Engineer: The target is an ATPase dynein-related AAA domain-containing protein from unclassified Caudoviricetes, possibly just one domain of it: MKEKILIIGRPGTGKTDLANVLAELMNYNLVEEVPSAQWLFVNAKPRTVYVSNSITRAEATVYLKDFTVIAVSNL

The starting binder is a nanobody: QLQLVESGGGLVQAGGSLRLSCTASGSAYWMGWFRQGPGKEREFVASINWRSGITYYVDSVKGRFTISRDNAKNTLYLQMNSLKSEDTAVYYCAAVRTTGGRRSPHWGKGTRVTVSS

Where do they meet?

Analyst: Numbering runs sequentially along each chain, with no antibody scheme. The binder's Trp30, Phe34 and Phe44 cover a hydrophobic helix face made of target Leu18, Val21, Leu22, Leu25 and Met26. Binder residues 55, 57 and 59 form backbone hydrogen bonds along a target strand and its end, from Val69 to Ser73. Every structure and binding effect here is computed, not measured.

Engineer: What does swapping the binder's Trp30 to Asp do?

Analyst: Trp30 lies against target Leu18, Val21 and Leu25. Computed binding goes down, so the start remains the running best. Asp reaches only Val21 of those, and a small charged group is probably poor cover for a hydrophobic surface.

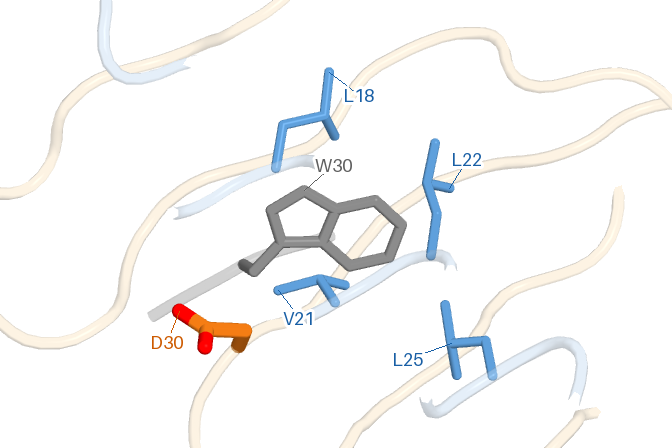
Binder Trp30 to Asp, with the old side chain gray, the new one orange, and target Leu18, Val21, Leu22 and Leu25 blue. Throughout, dashed lines are the polar contacts of just the one model drawn; the text goes by what most predictions agree on, which may be fewer bonds.

Engineer: And Thr55 to Met with Arg102 to Tyr?

Analyst: Thr55 hydrogen-bonds to target Ser73, while Arg102 has no steady partner. Computed binding goes up, and both swaps carry forward. Met55 keeps the backbone bond and rests its longer side chain on that serine; Tyr102 makes no lasting contact. The added packing may help, but the two effects can't be separated.

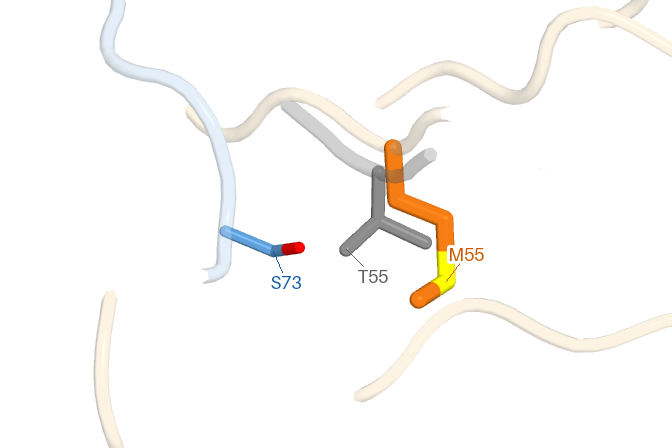
Binder Thr55 to Met beside target Ser73.

Engineer: How about Ile54 to Tyr with Arg103 to Lys?

Analyst: Ile54 touches target Thr13, and Arg103 touches target Asn20. This pair sends computed binding down. Tyr54 adds target Val72, but Lys103 only grazes target Glu24, and the binder's Met55 and Tyr56 lose some contacts. The bulkier ring may disturb its neighbours.

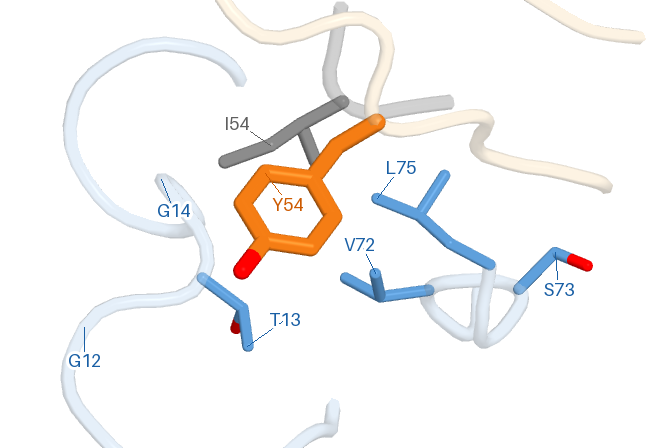
Binder Ile54 to Tyr near target Thr13, Val72 and Ser73.

Engineer: What about Asn49 to Arg with Pro105 to Asn?

Analyst: Asn49 hydrogen-bonds to target Asp17, and Pro105 brushes target Glu24 and Leu25. Computed binding drops. Arg49 forms a salt bridge with that aspartate and Asn105 meets the leucine, but Met55 loses its backbone bond and packing with target Ser73. Those losses may outweigh the charge pair.

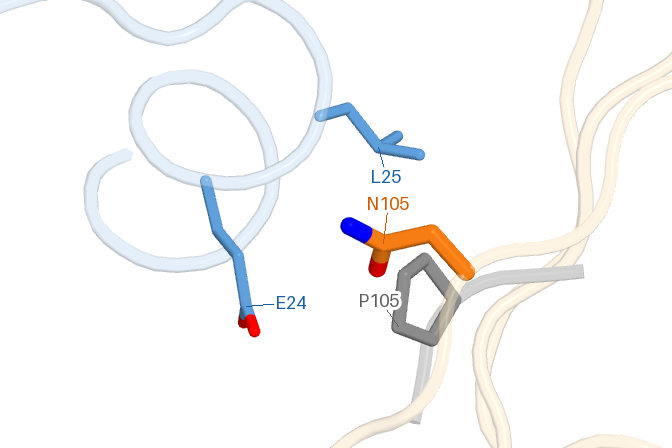
Binder Pro105 to Asn beside target Glu24 and Leu25.

Engineer: Suppose the swaps are Asn49 to Gln and Met55 to Thr?

Analyst: Asn49 bonds to target Asp17, and Met55 lies along target Ser73. Computed binding goes down here too. Gln49 keeps the hydrogen bond and Thr55 the backbone pairing, but packing against target Ser73 and Thr13 disappears, which could account for the decline.

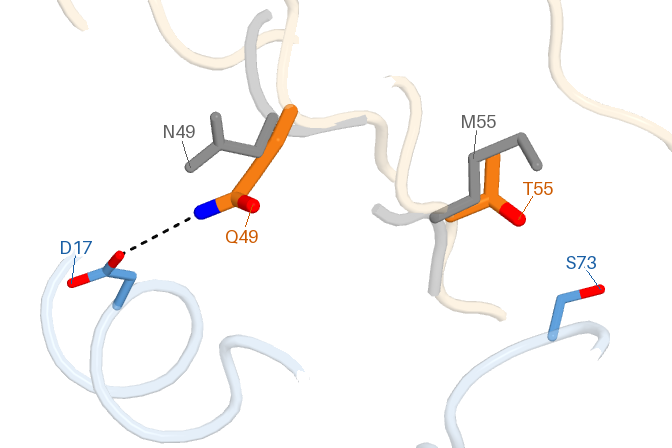
Binder Met55 to Thr and Asn49 to Gln, with target Asp17 and Ser73.

Engineer: And Met55 to Thr alongside Thr98 to Ile?

Analyst: Met55 has its hold on target Ser73, whereas Thr98 touches nothing steadily. The design has lower computed binding. Ile98 finds no partner, Thr55 keeps only the backbone bond, and Tyr56 loses a hydrogen bond to target Thr13. Removing methionine is a plausible cause, though it isn't isolated.

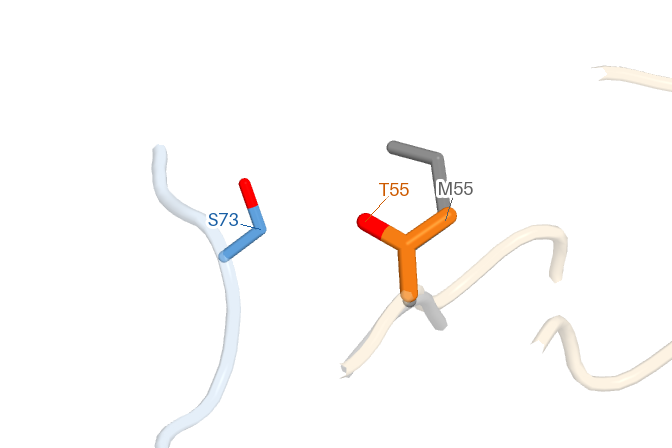
Binder Met55 to Thr beside target Ser73.

Engineer: What happens with Tyr56 to Ile and Val96 to Leu?

Analyst: Tyr56 nestles among target Ile7, Lys15, Leu18 and Ile70 through Val72, hydrogen-bonding to Thr13 and the Lys15 backbone. Val96 touches target Leu25. Computed binding falls sharply. The binder shifts, and although Leu96 covers more helix, Ile56 meets only target Gly14, Leu18 and Val72. Isoleucine lacks tyrosine's reach and hydroxyl, which likely matters in this partly polar pocket.

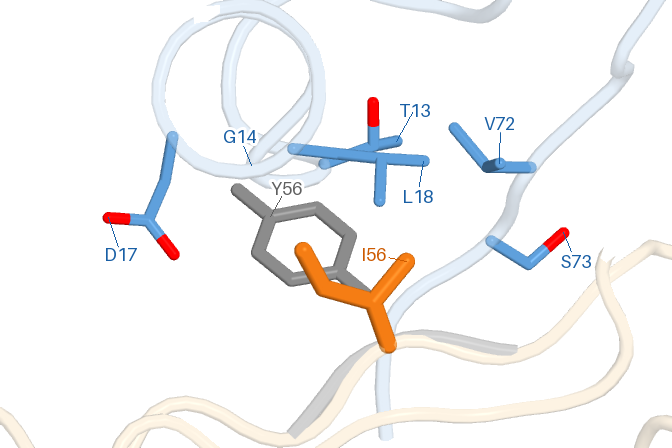
Binder Tyr56 to Ile near target Gly14, Leu18 and Val72, with the old binder laid onto the new pose.

Engineer: What does Thr98 to Asp do alone?

Analyst: Thr98 has no stable contact with the target. Computed binding goes down. Asp98 has none either, and binder Val58 and Lys62 actually gain contacts, so the interface doesn't explain this result.

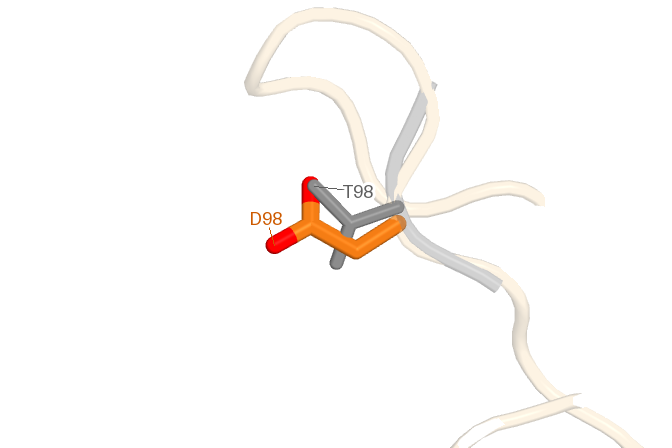
Binder Thr98 to Asp, with no target residue close enough to draw.

Engineer: And Asn49 to Asp?

Analyst: Asn49 is the hydrogen-bond partner of target Asp17. The swap lowers computed binding. Two negative charges now sit close together and probably repel, while the binder's Tyr56 loses part of its contact with the pocket.

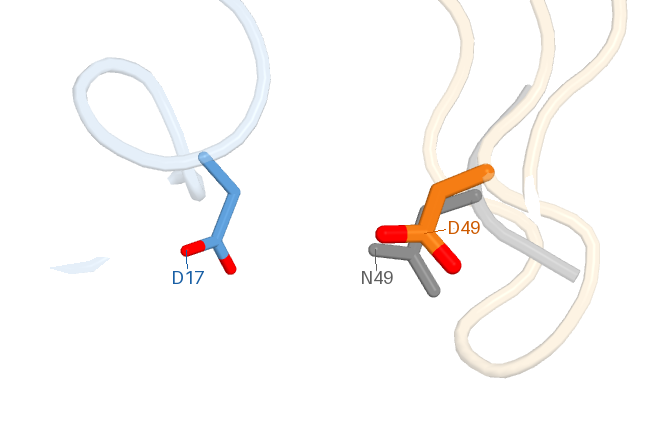
Binder Asn49 to Asp beside target Asp17.

Engineer: How does Ser47 to Met with Val96 to Trp fare?

Analyst: Ser47 skims target Leu18, and Val96 rests on target Leu25. Computed binding stays about level, so neither swap is kept. Met47 covers target Leu18 and Val21, and Trp96 spans target Val21, Glu24 and Leu25. However, Trp30 lets go of target Leu25 and Arg103 of target Asn20, so gains and losses may cancel.

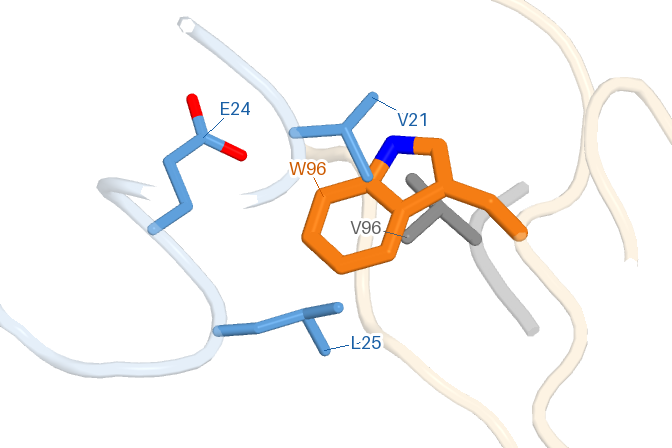
Binder Val96 to Trp beside target Val21, Glu24 and Leu25.

Engineer: What about Asn49 to Trp?

Analyst: Asn49 still has its hydrogen bond to target Asp17. Computed binding rises, making this design the running best. Trp49 lies across target Asp17 and Leu18, and Arg103 gains a salt bridge to target Glu24. Covering this part of the helix with a broad ring seems worth more than the polar bond.

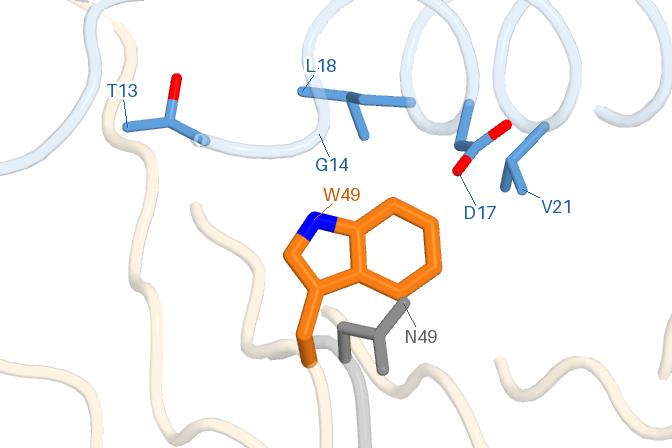
Binder Asn49 to Trp near target Gly14, Asp17 and Leu18.

Engineer: And Val96 to Thr together with Thr98 to Asp?

Analyst: Val96 now only grazes target Val21 and Leu25, and Thr98 remains without a partner. Computed binding goes up, and both swaps join the running best. Neither new residue touches the target steadily, but Trp49 reaches target Gly14 and Tyr102 settles against target Asp17 and Asn20, while Arg103 loses its salt bridge. The binder's loop may be rearranging. Asp98 alone lowers computed binding in an earlier design, so context appears to matter.

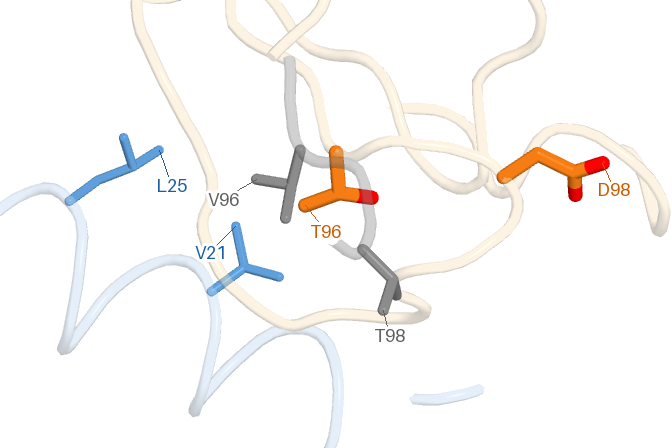
Binder Val96 to Thr and Thr98 to Asp, with target Val21 and Leu25.

Engineer: What comes of Trp30 to Asn with Ile54 to Gln?

Analyst: Trp30 covers target Leu18, Val21 and Leu25, and Ile54 meets target Thr13. Computed binding goes down steeply. The binder can't be placed reliably, so there are no new contacts to read. Lost hydrophobic cover is a likely cause, in line with Asp at position 30.

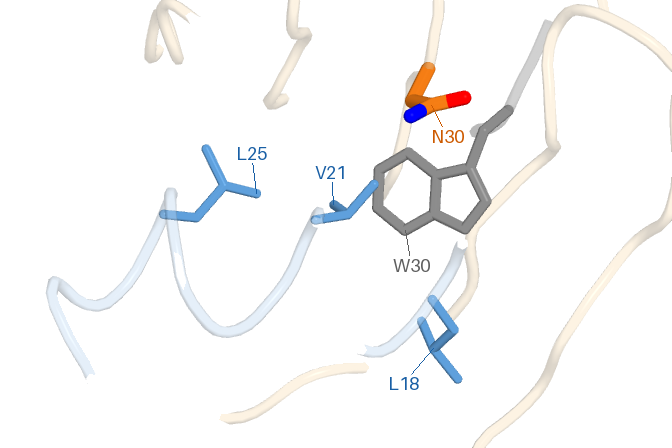
Binder Trp30 to Asn, with target Leu18, Val21 and Leu25.

Engineer: What does Trp49 to Asn do in this design?

Analyst: Trp49 spreads over target Gly14, Asp17 and Leu18. Computed binding takes a large fall. Asn49 hardly reaches the aspartate, and Pro105 slips off target Val21 and Glu24. As a lone swap, this is good evidence that the ring's coverage matters.

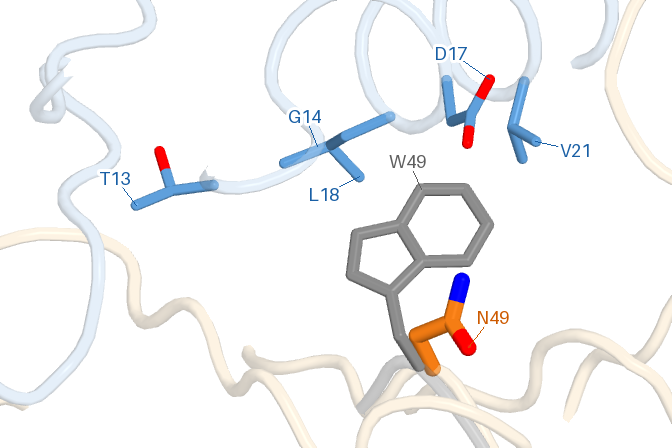
Binder Trp49 to Asn near target Gly14, Asp17 and Leu18.

Engineer: How about Tyr102 to Lys with His106 to Leu?

Analyst: Tyr102 leans on target Asp17 and Asn20, while His106 just brushes target Leu25. Computed binding declines. Neither replacement holds a steady contact, even though lysine could in principle pair with the aspartate. Losing tyrosine's packing may be the cost, but Leu106 could contribute.

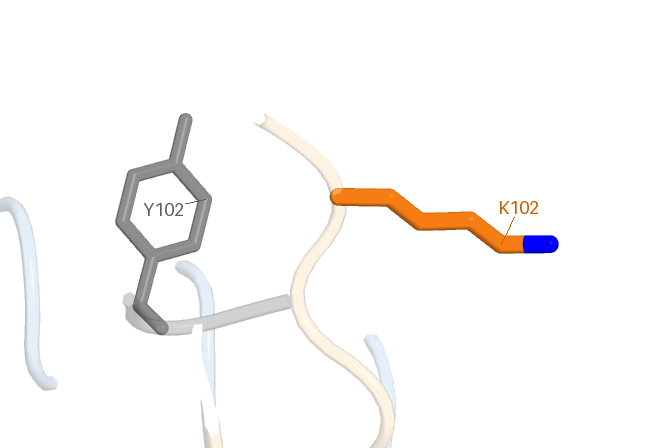
Binder Tyr102 to Lys, with the old binder laid onto the new pose and no target residue close enough to draw.

Engineer: And Tyr56 to Ile by itself?

Analyst: Tyr56 fills its pocket between the target's helix and strands, hydrogen-bonding to target Thr13 and Lys15. Computed binding goes far down. Ile56 touches only target Val72, and Met55 loses its backbone bond to target Ser73. The tyrosine apparently anchors this stretch, though the roles of ring and hydroxyl aren't separated.

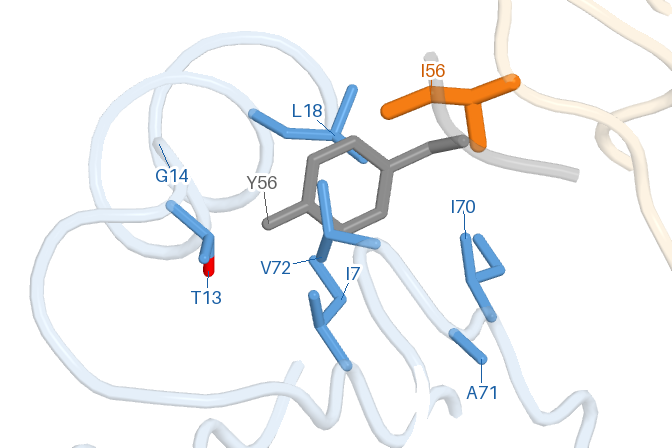
Binder Tyr56 to Ile among target Ile7, Thr13, Leu18, Ile70 and Val72.

Engineer: What about Trp49 to Arg with Met55 to Thr?

Analyst: Trp49 covers target Gly14, Asp17 and Leu18, and Met55 rests on target Ser73. Together the swaps bring computed binding down heavily. Arg49 makes a salt bridge to the aspartate and Thr55 hydrogen-bonds to the serine, but their predecessors' packing is gone, as is the salt bridge from binder Glu41 to target Arg47. Polar pairing seems a poor substitute for covered surface here.

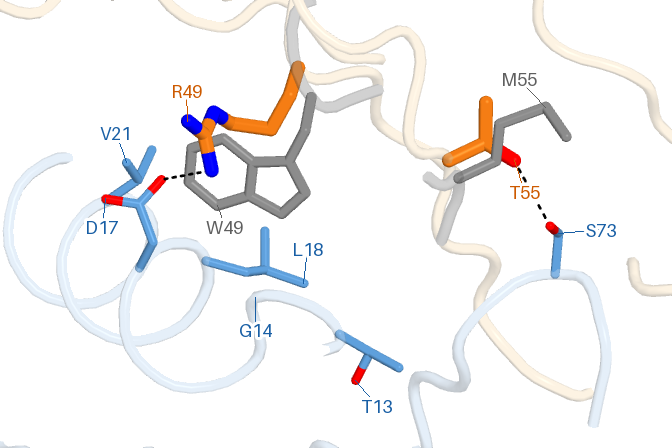
Binder Trp49 to Arg and Met55 to Thr, with target Gly14, Asp17, Leu18 and Ser73.

Engineer: Which design is best overall?

Analyst: The one carrying Asn49 to Trp, Thr55 to Met, Val96 to Thr, Thr98 to Asp and Arg102 to Tyr. Its computed binding is far above the start's, and its interface is predicted with confidence. Its sequence is: QLQLVESGGGLVQAGGSLRLSCTASGSAYWMGWFRQGPGKEREFVASIWWRSGIMYYVDSVKGRFTISRDNAKNTLYLQMNSLKSEDTAVYYCAATRDTGGYRSPHWGKGTRVTVSS

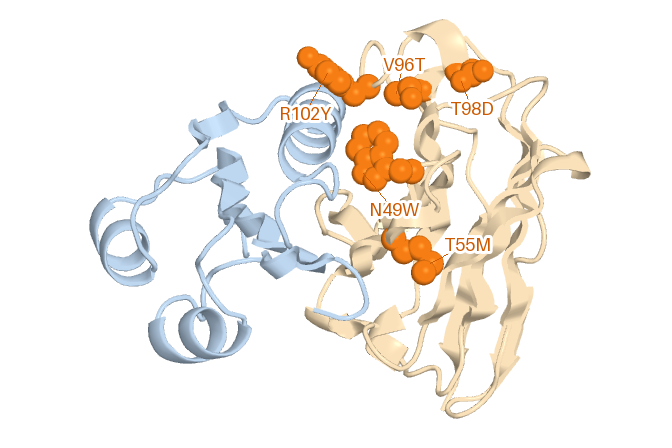
The whole final complex, with the target pale blue, the binder pale orange and the side chains that differ from the start as orange spheres.

Engineer: So what does this target want from a binder?

Analyst: The predictions favor large aromatics at three binder positions, each supported by a lone swap. Trp30 covers the hydrophobic helix face, Trp49 lies over target Gly14, Asp17 and Leu18, and Tyr56 fills the adjoining pocket while hydrogen-bonding within it.

They also favor keeping the backbone pairing of binder residues 55, 57 and 59. Met55 and Tyr102 add packing, though their support, like that for Thr96 and Asp98, comes from paired swaps. The binder's Phe34, Phe44 and Trp107 supply further hydrophobic cover, and its Glu41 and Asp59 pair with target Arg47 and Arg57, but no swap tests them.

The predictions argue against shrinking the three aromatics, placing a negative charge at position 49 beside target Asp17, or trading the ring there for a salt bridge. Extra bulk at binder positions 47 and 96 together brings no clear computed gain.